Student: The target is a Nocardia general stress protein with an FMN-binding split barrel domain: MAKLHAALAPLDTMMLTTIDRDHRLVSRPMAVEFAEFDGLVRLFAPIGAPVVSDITVRARVSVTYTSAELSVSIAGLAGVIRDPYRIARYWHHGLDRWIPGGPSSAVGIEVIVFEGRCWKVPAPASNSDDQAWVSAGSRAMRNAVNSSA

The starting design is a 66-residue minibinder: SSDLKAKMEEALSMLEEILRREGASPEVIERGKKRLKRVVRHAVEVWGFSEEDAIEAILEVLRERM

Predicted complex (target, then binder):
Amino acid sequence: MAKLHAALAPLDTMMLTTIDRDHRLVSRPMAVEFAEFDGLVRLFAPIGAPVVSDITVRARVSVTYTSAELSVSIAGLAGVIRDPYRIARYWHHGLDRWIPGGPSSAVGIEVIVFEGRCWKVPAPASNSDDQAWVSAGSRAMRNAVNSSA
Amino acid sequence: SSDLKAKMEEALSMLEEILRREGASPEVIERGKKRLKRVVRHAVEVWGFSEEDAIEAILEVLRERM
């Protein structure tokens, strides 16, 4: 969890993948906040966002990030937070541009991580077809369950 | 109900087996079981899941790792 937490801490957006009512995998970018003390990944959406109904029906989610130098993949279970007081506890001004009405106009999505992986990928050489992703390794279930709740 | 208790015991047993394969100590296994119980409680108390739904979601995750 420590390497995963360090990778997550500077990120402000990630891709959330849900299973919709027609059993399709659907992804969208989400504003993200990670709190190391409880190990939850928190994402925020406007009230009424369709992703909320997906999570309500099926809690299994993936949260991913990729850049030239870092990729992250999280498998977990998600739940919806509607209490504005709880949302405001994790609110920061960077979220205002995504949800202009503030925490009272938002719904929160918490993700409990069951498996997290990260890859540090050096910038690929130009035209190199042989360059392979270097896996940082799959985090075992042990790492996910050892975290403070 | 006795069905929920049995499902929870199944989840704890699966978690223990996964952790033993990964070389976890008895202390790590015990902490993992406590965390699993806290996850169920959080899903019920904070997310509004039924206890059955929380346990079934966990079982689904654990079955992928068996």

Where does it sit?

Tutor: Against target strands carrying hydrophobic Leu77, Ile112 and Phe114, along with charged Arg60 and Glu110. A target loop adds Arg58, and a helix adds Met141, Arg142 and Val145. All structures and outcomes here are computed, not measured. Each variant is compared with the incumbent, the best design so far.

Student: In which direction do histidine in place of Leu19, threonine in place of Glu60 and alanine in place of Val61 push binding?

Tutor: Downward, in the prediction. Position 19 loses target Arg142, position 60 loses its salt bridge to target Arg58, and the short alanine keeps target Phe114 but gives up Arg60 and Leu77. Any of these losses could matter.

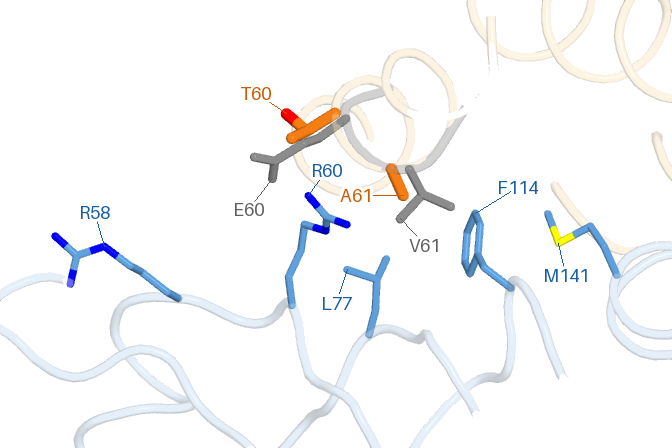
Alanine replacing Val61 and threonine replacing Glu60, old side chains gray and new ones orange, with target Arg58, Arg60, Leu77 and Phe114 in blue. These views use one predicted model apiece and draw its polar contacts as dashes; the text counts only contacts that most of the models share.

Student: Would the binder bind better or worse with arginine in place of Glu22?

Tutor: Neither; predicted binding is similar. This first-helix position loses a backbone hydrogen bond to target Arg142, apparently at little cost.

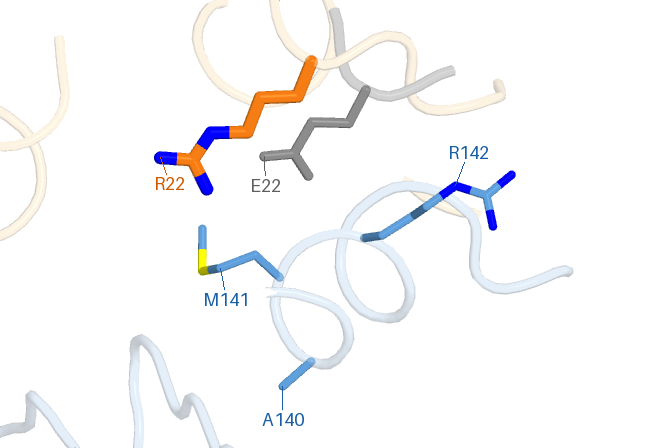
Arginine replacing Glu22, with target Met141 and Arg142.

Student: Explain whether affinity is gained or lost with glutamine in place of Arg35, tyrosine in place of His42 and serine in place of Ala57.

Tutor: Predicted affinity is gained, making this the incumbent. The binder shifts, and position 35 trades target Ala144 and Val145 for Arg142. Tyr42 retains a hydrogen bond to target Glu110, adds one to Arg86 and meets Leu40, while position 57 stays against target Leu77. No single mutation can take the credit.

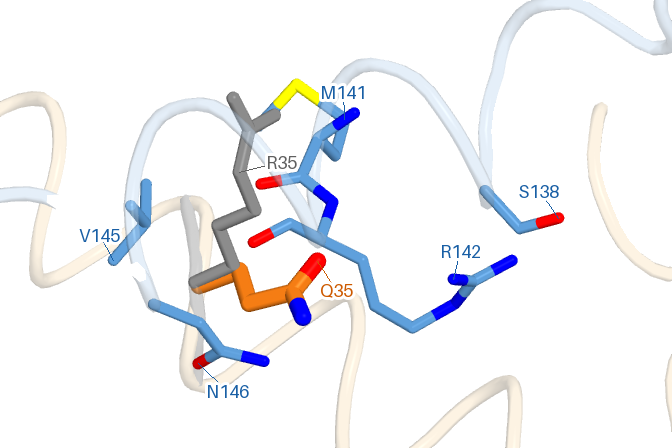
Glutamine replacing Arg35, the old binder overlaid on the new pose, with target Arg142 and Val145.

Student: Which way does methionine in place of Arg65 push binding?

Tutor: Upward, as modelled, and it is carried forward. Arg65, at the end of the third helix, lies against target Glu115. Methionine keeps that contact and adds target Phe114, whose ring probably suits a flexible, nonpolar neighbour.

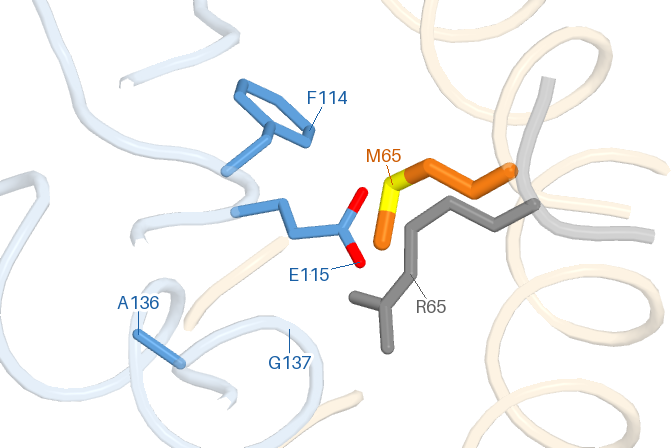
Methionine replacing Arg65, with target Phe114 and Glu115.

Student: Is binding better or worse with leucine in place of Trp47?

Tutor: Far worse, by prediction. The second helix's Trp47 covers target Leu77, Ala78, Gly79 and Ile112 and hydrogen-bonds to Glu110. With leucine, the binder cannot be placed reliably, suggesting that this patch needs a broad, flat ring.

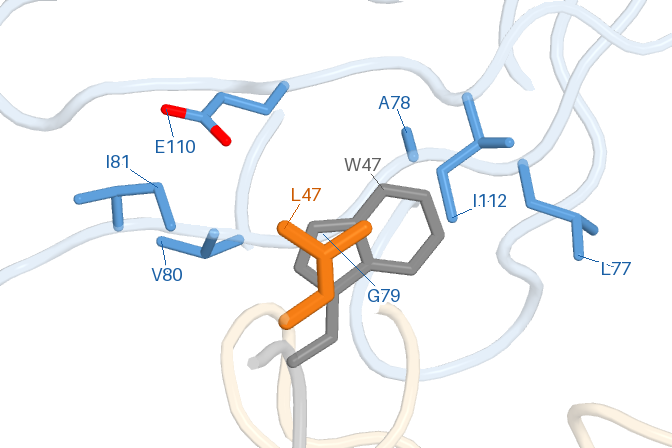
Leucine replacing Trp47, with target Leu77, Gly79, Glu110 and Ile112.

Student: Does the variant with lysine in place of Glu60 gain or lose affinity?

Tutor: It is predicted to lose affinity. The incumbent's Glu60, on the third helix, forms salt bridges with target Arg58 and Arg60. Lysine finds no lasting contact, plausibly because those arginines repel it.

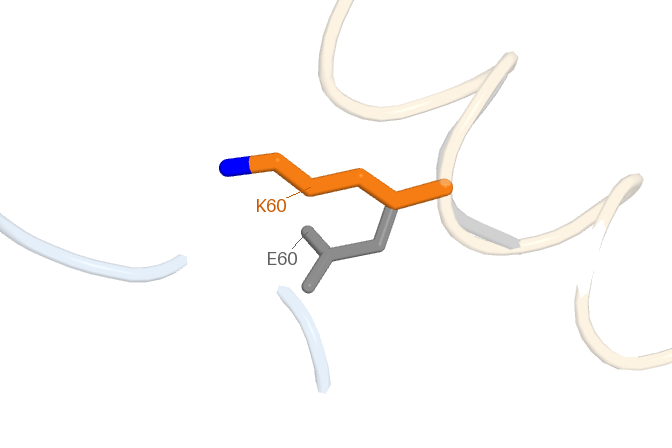
Lysine replacing Glu60, the old binder overlaid on the new pose, with no target residue near enough to draw.

Student: Where do phenylalanine in place of Gln35 and aspartate in place of Glu60 push binding?

Tutor: Upward, the prediction says, and both join the incumbent. Gln35 has no stable partner by this stage, whereas phenylalanine nestles against target Ile112, Phe114 and Val145. Aspartate preserves both salt bridges. The added hydrophobic packing may help, but the two mutations' effects cannot be separated.

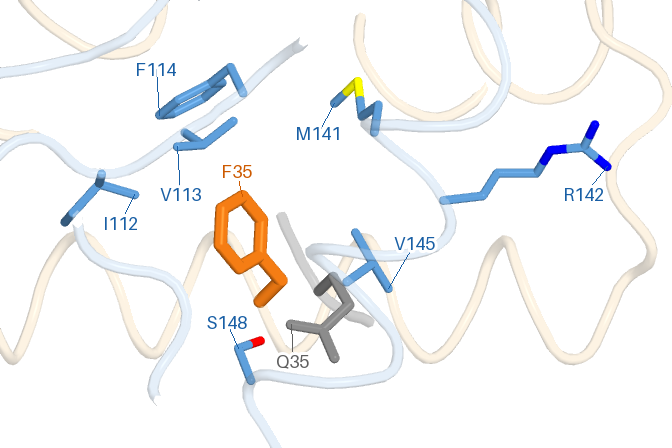
Phenylalanine replacing Gln35, with target Ile112, Phe114 and Val145.

Student: Would it bind better or worse with isoleucine in place of Gly32 and methionine in place of Leu62?

Tutor: Far worse, as computed. Position 32 has no consistent target contact either way, and position 62 still meets target Phe114, so the contacts leave this drop unexplained.

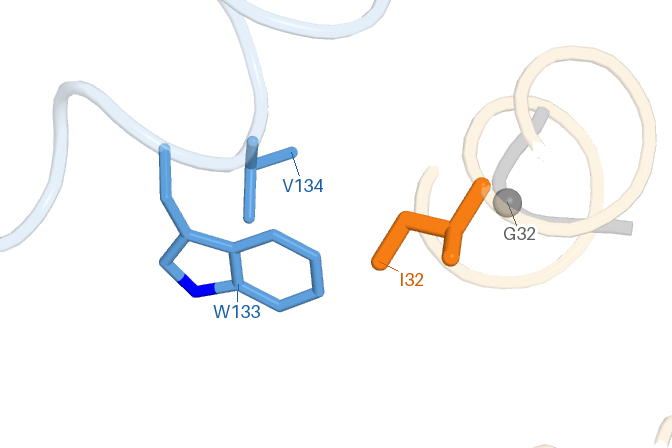
Isoleucine replacing Gly32, the old binder overlaid on the new pose, with target Trp133 and Val134.

Student: Is affinity gained or lost with tyrosine in place of Trp47 and proline in place of Glu64?

Tutor: A large loss is predicted. Trp47's broad footprint and Glu64's contact with target Arg60 give way to an uncertain arrangement. Proline may disrupt the third helix, or tyrosine's hydroxyl may fit poorly.

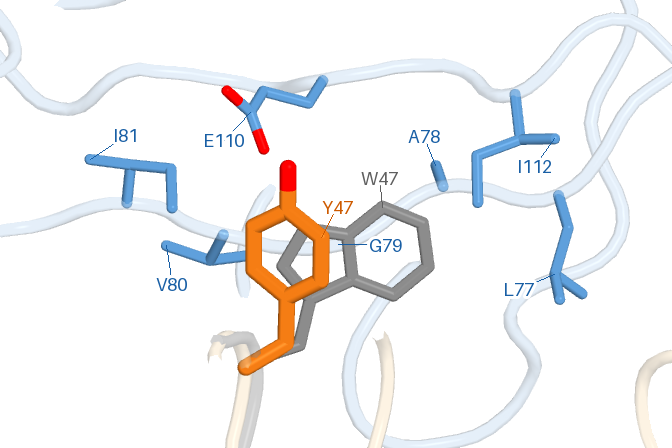
Tyrosine replacing Trp47, overlaid on the earlier pose, with target Leu77, Glu110 and Ile112.

Student: In which direction do alanine in place of Gly32 and serine in place of Asp60 move binding?

Tutor: Downward, as modelled. Serine offers a hydrogen bond to target Arg60 where aspartate pairs its charge with both arginines. Ala32 grazes target Val145, and the binder's Phe35 loses target Phe114. The missing charge is a plausible cause, though not an isolated one.

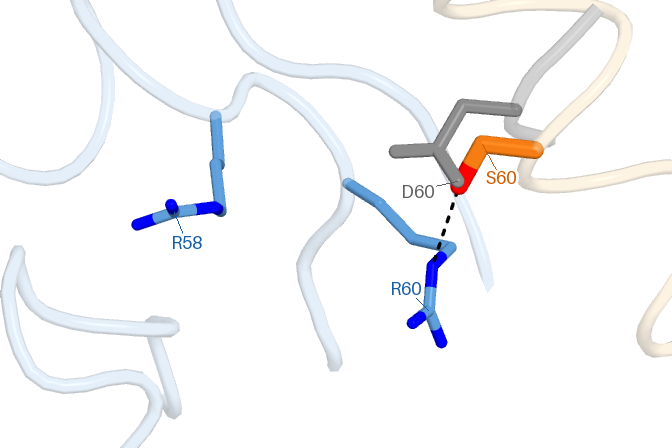
Serine replacing Asp60, with target Arg58 and Arg60.

Student: Is binding better or worse with phenylalanine in place of Trp47 and alanine in place of Glu64?

Tutor: Neither; it is expected to be similar, so the incumbent stays. Phenylalanine covers the same patch plus target Ile81, without the hydrogen bond to Glu110, and alanine still touches target Arg60. The ring seems to matter more than that bond.

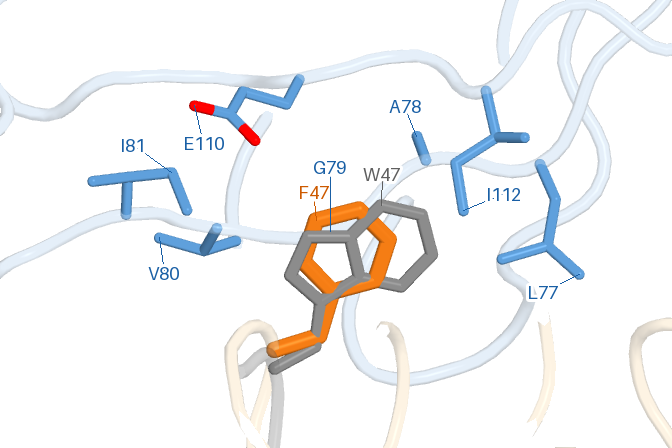
Phenylalanine replacing Trp47, with target Leu77, Ile81 and Glu110.

Student: Explain whether histidine in place of Glu22, again with phenylalanine in place of Trp47, gains or loses affinity.

Tutor: Neither; predicted affinity is conserved. Histidine removes a negative charge close to target Glu115, with no evident benefit. Phenylalanine again covers tryptophan's patch, supporting the idea that either ring serves.

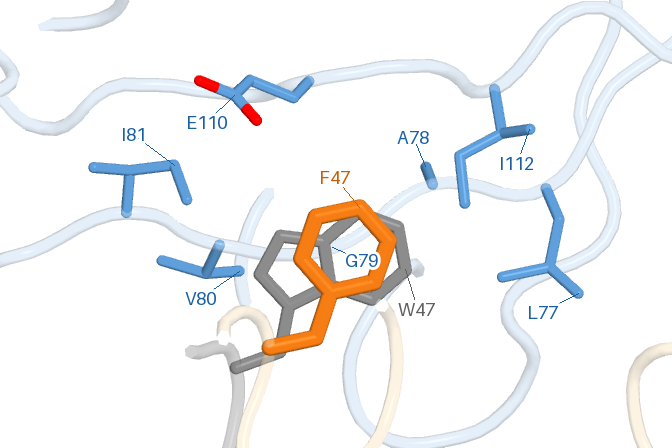
Phenylalanine replacing Trp47, with target Ala78, Gly79 and Ile112.

Student: Which way does histidine in place of Tyr42 push binding?

Tutor: Nowhere; the prediction stays put. Histidine gives up target Leu40 and Arg86 but keeps the hydrogen bond to Glu110 and meets Ile112. Since this restores the starting residue, tyrosine appears dispensable here, although the incumbent retains it.

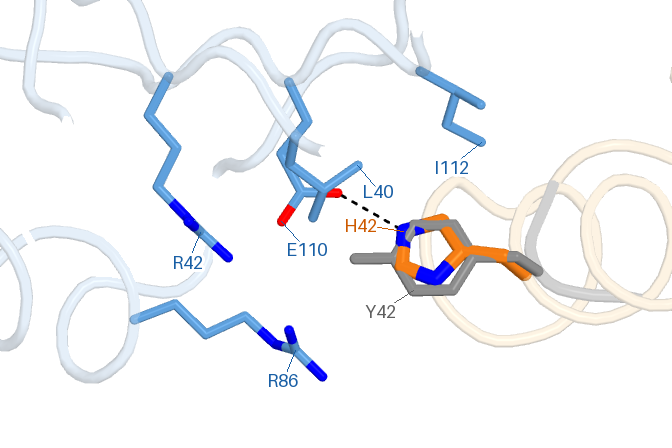
Histidine replacing Tyr42, with target Leu40, Arg86, Glu110 and Ile112.

Student: Would it bind better or worse with tryptophan in place of both Leu36 and Val61, and valine in place of Trp47?

Tutor: Far worse, by prediction, with no dependable placement. Leu36 and Val61 both touch target Phe114, where tryptophans might crowd the interface, while valine removes the ring at 47. The blame could be shared.

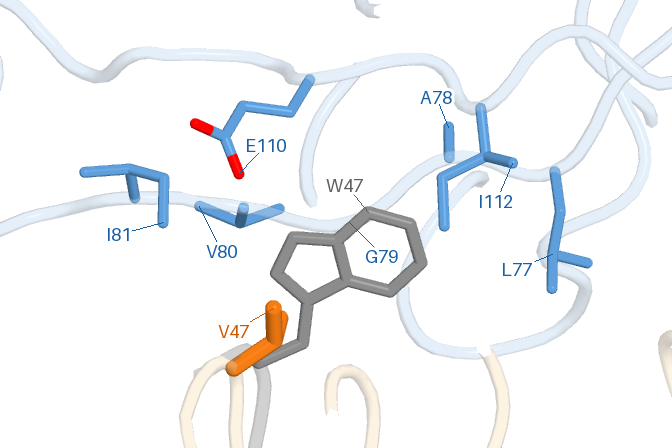
Valine replacing Trp47, overlaid on the earlier pose, with target Leu77, Glu110 and Ile112.

Student: Does glutamate in place of Arg38 gain or lose affinity?

Tutor: Neither; computed affinity holds. Arg38 only brushes target Val145 and Ala149, and glutamate only Val145, so charge probably matters little at this edge.

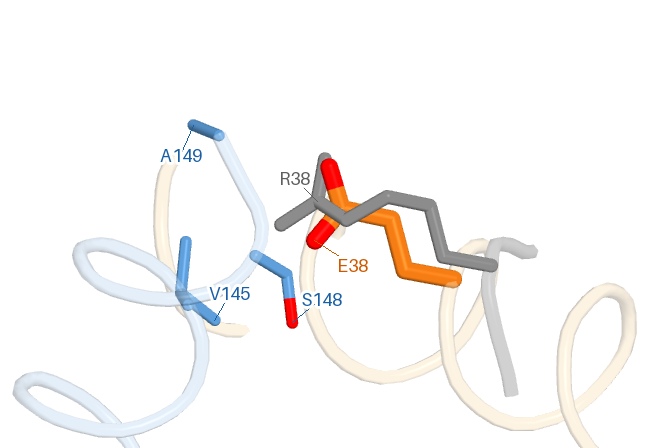
Glutamate replacing Arg38, with target Val145, Ser148 and Ala149.

Student: Where do valine in place of Ile58 and leucine in place of Met65 push binding?

Tutor: Nowhere, as modelled. Valine maintains contact with target Phe114, while leucine loses it but keeps target Glu115. Methionine's reach to that ring therefore seems inessential in this setting.

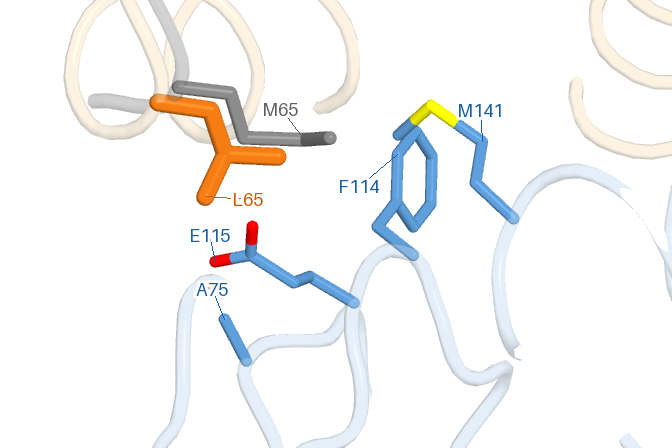
Leucine replacing Met65, with target Phe114 and Glu115.

Student: Is binding better or worse with phenylalanine in place of Arg38?

Tutor: Neither; it is expected to be similar. The ring merely skims target Ile112, Ser147 and Ser148, remaining as peripheral as the arginine.

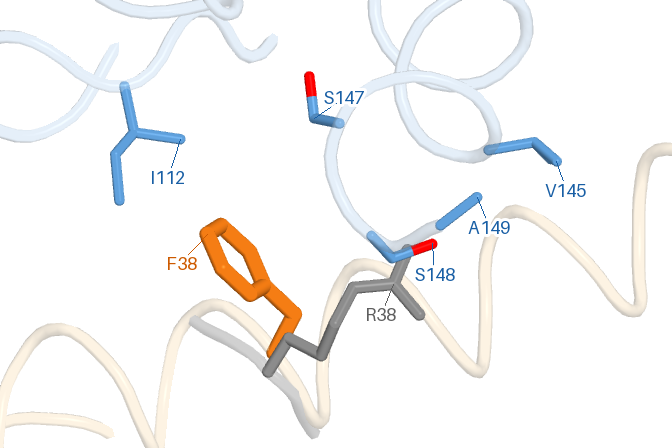
Phenylalanine replacing Arg38, with target Ile112, Ser147 and Ser148.

Student: Is affinity gained or lost with phenylalanine in place of Arg31 and leucine in place of Phe35?

Tutor: Predicted affinity falls sharply. Position 31 gains a contact with target Arg142, but Leu35 rests on target Arg142 and Val145, leaving Ile112 and Phe114. That suggests the ring at 35 is valuable, though Phe31 could also do harm.

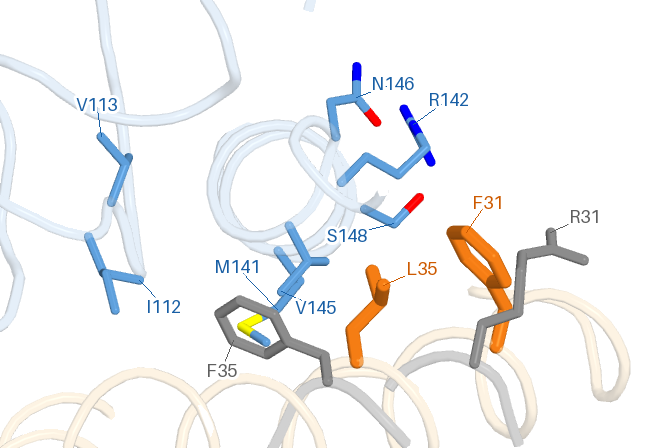
Leucine replacing Phe35 and phenylalanine replacing Arg31, with target Ile112, Arg142 and Val145.

Student: In which direction do alanine in place of Gly32 and methionine in place of Glu64 push binding?

Tutor: Nowhere; predicted binding is about the same. Methionine lies against target Arg60 as glutamate does. Ala32 again grazes target Val145, and the binder's Phe35 again loses target Phe114. Since that is tolerated here, serine at 60 probably explains the earlier decline when paired with Ala32.

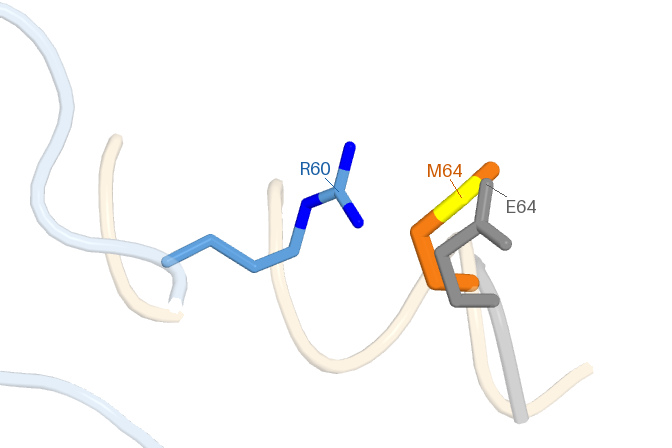
Methionine replacing Glu64, with target Arg60.

Student: Which design is best overall?

Tutor: The incumbent carrying Phe35, Tyr42, Ser57, Asp60 and Met65, predicted to bind far better than the start, with a confidently modelled interface: SSDLKAKMEEALSMLEEILRREGASPEVIERGKKFLKRVVRYAVEVWGFSEEDAIESILDVLREMM

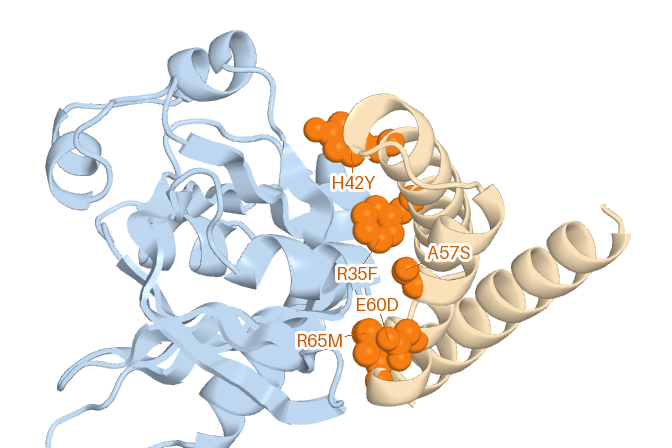
The final complex, target pale blue and binder pale orange, with side chains that differ from the start as orange spheres.

Student: What does this target want from a binder?

Tutor: The predictions favor tryptophan or phenylalanine at binder position 47, over target Leu77, Ala78, Gly79 and Ile112, and an acidic residue at 60, facing target Arg58 and Arg60. They also favor nonpolar packing around target Phe114, supplied by the binder's Leu36, Val39, Ile58, Val61, Leu62 and Met65, with Phe35 probably an important part. At 42, either tyrosine or histidine provides the hydrogen bond to target Glu110.

Binder positions 22, 38 and 64 look more forgiving. The predictions argue against small aliphatic residues at 47 and against removing or reversing the charge at 60. Proline at 64, leucine at 35, isoleucine at 32, tryptophan at 36 and size changes at 61 also deserve caution, though each appears only alongside other mutations.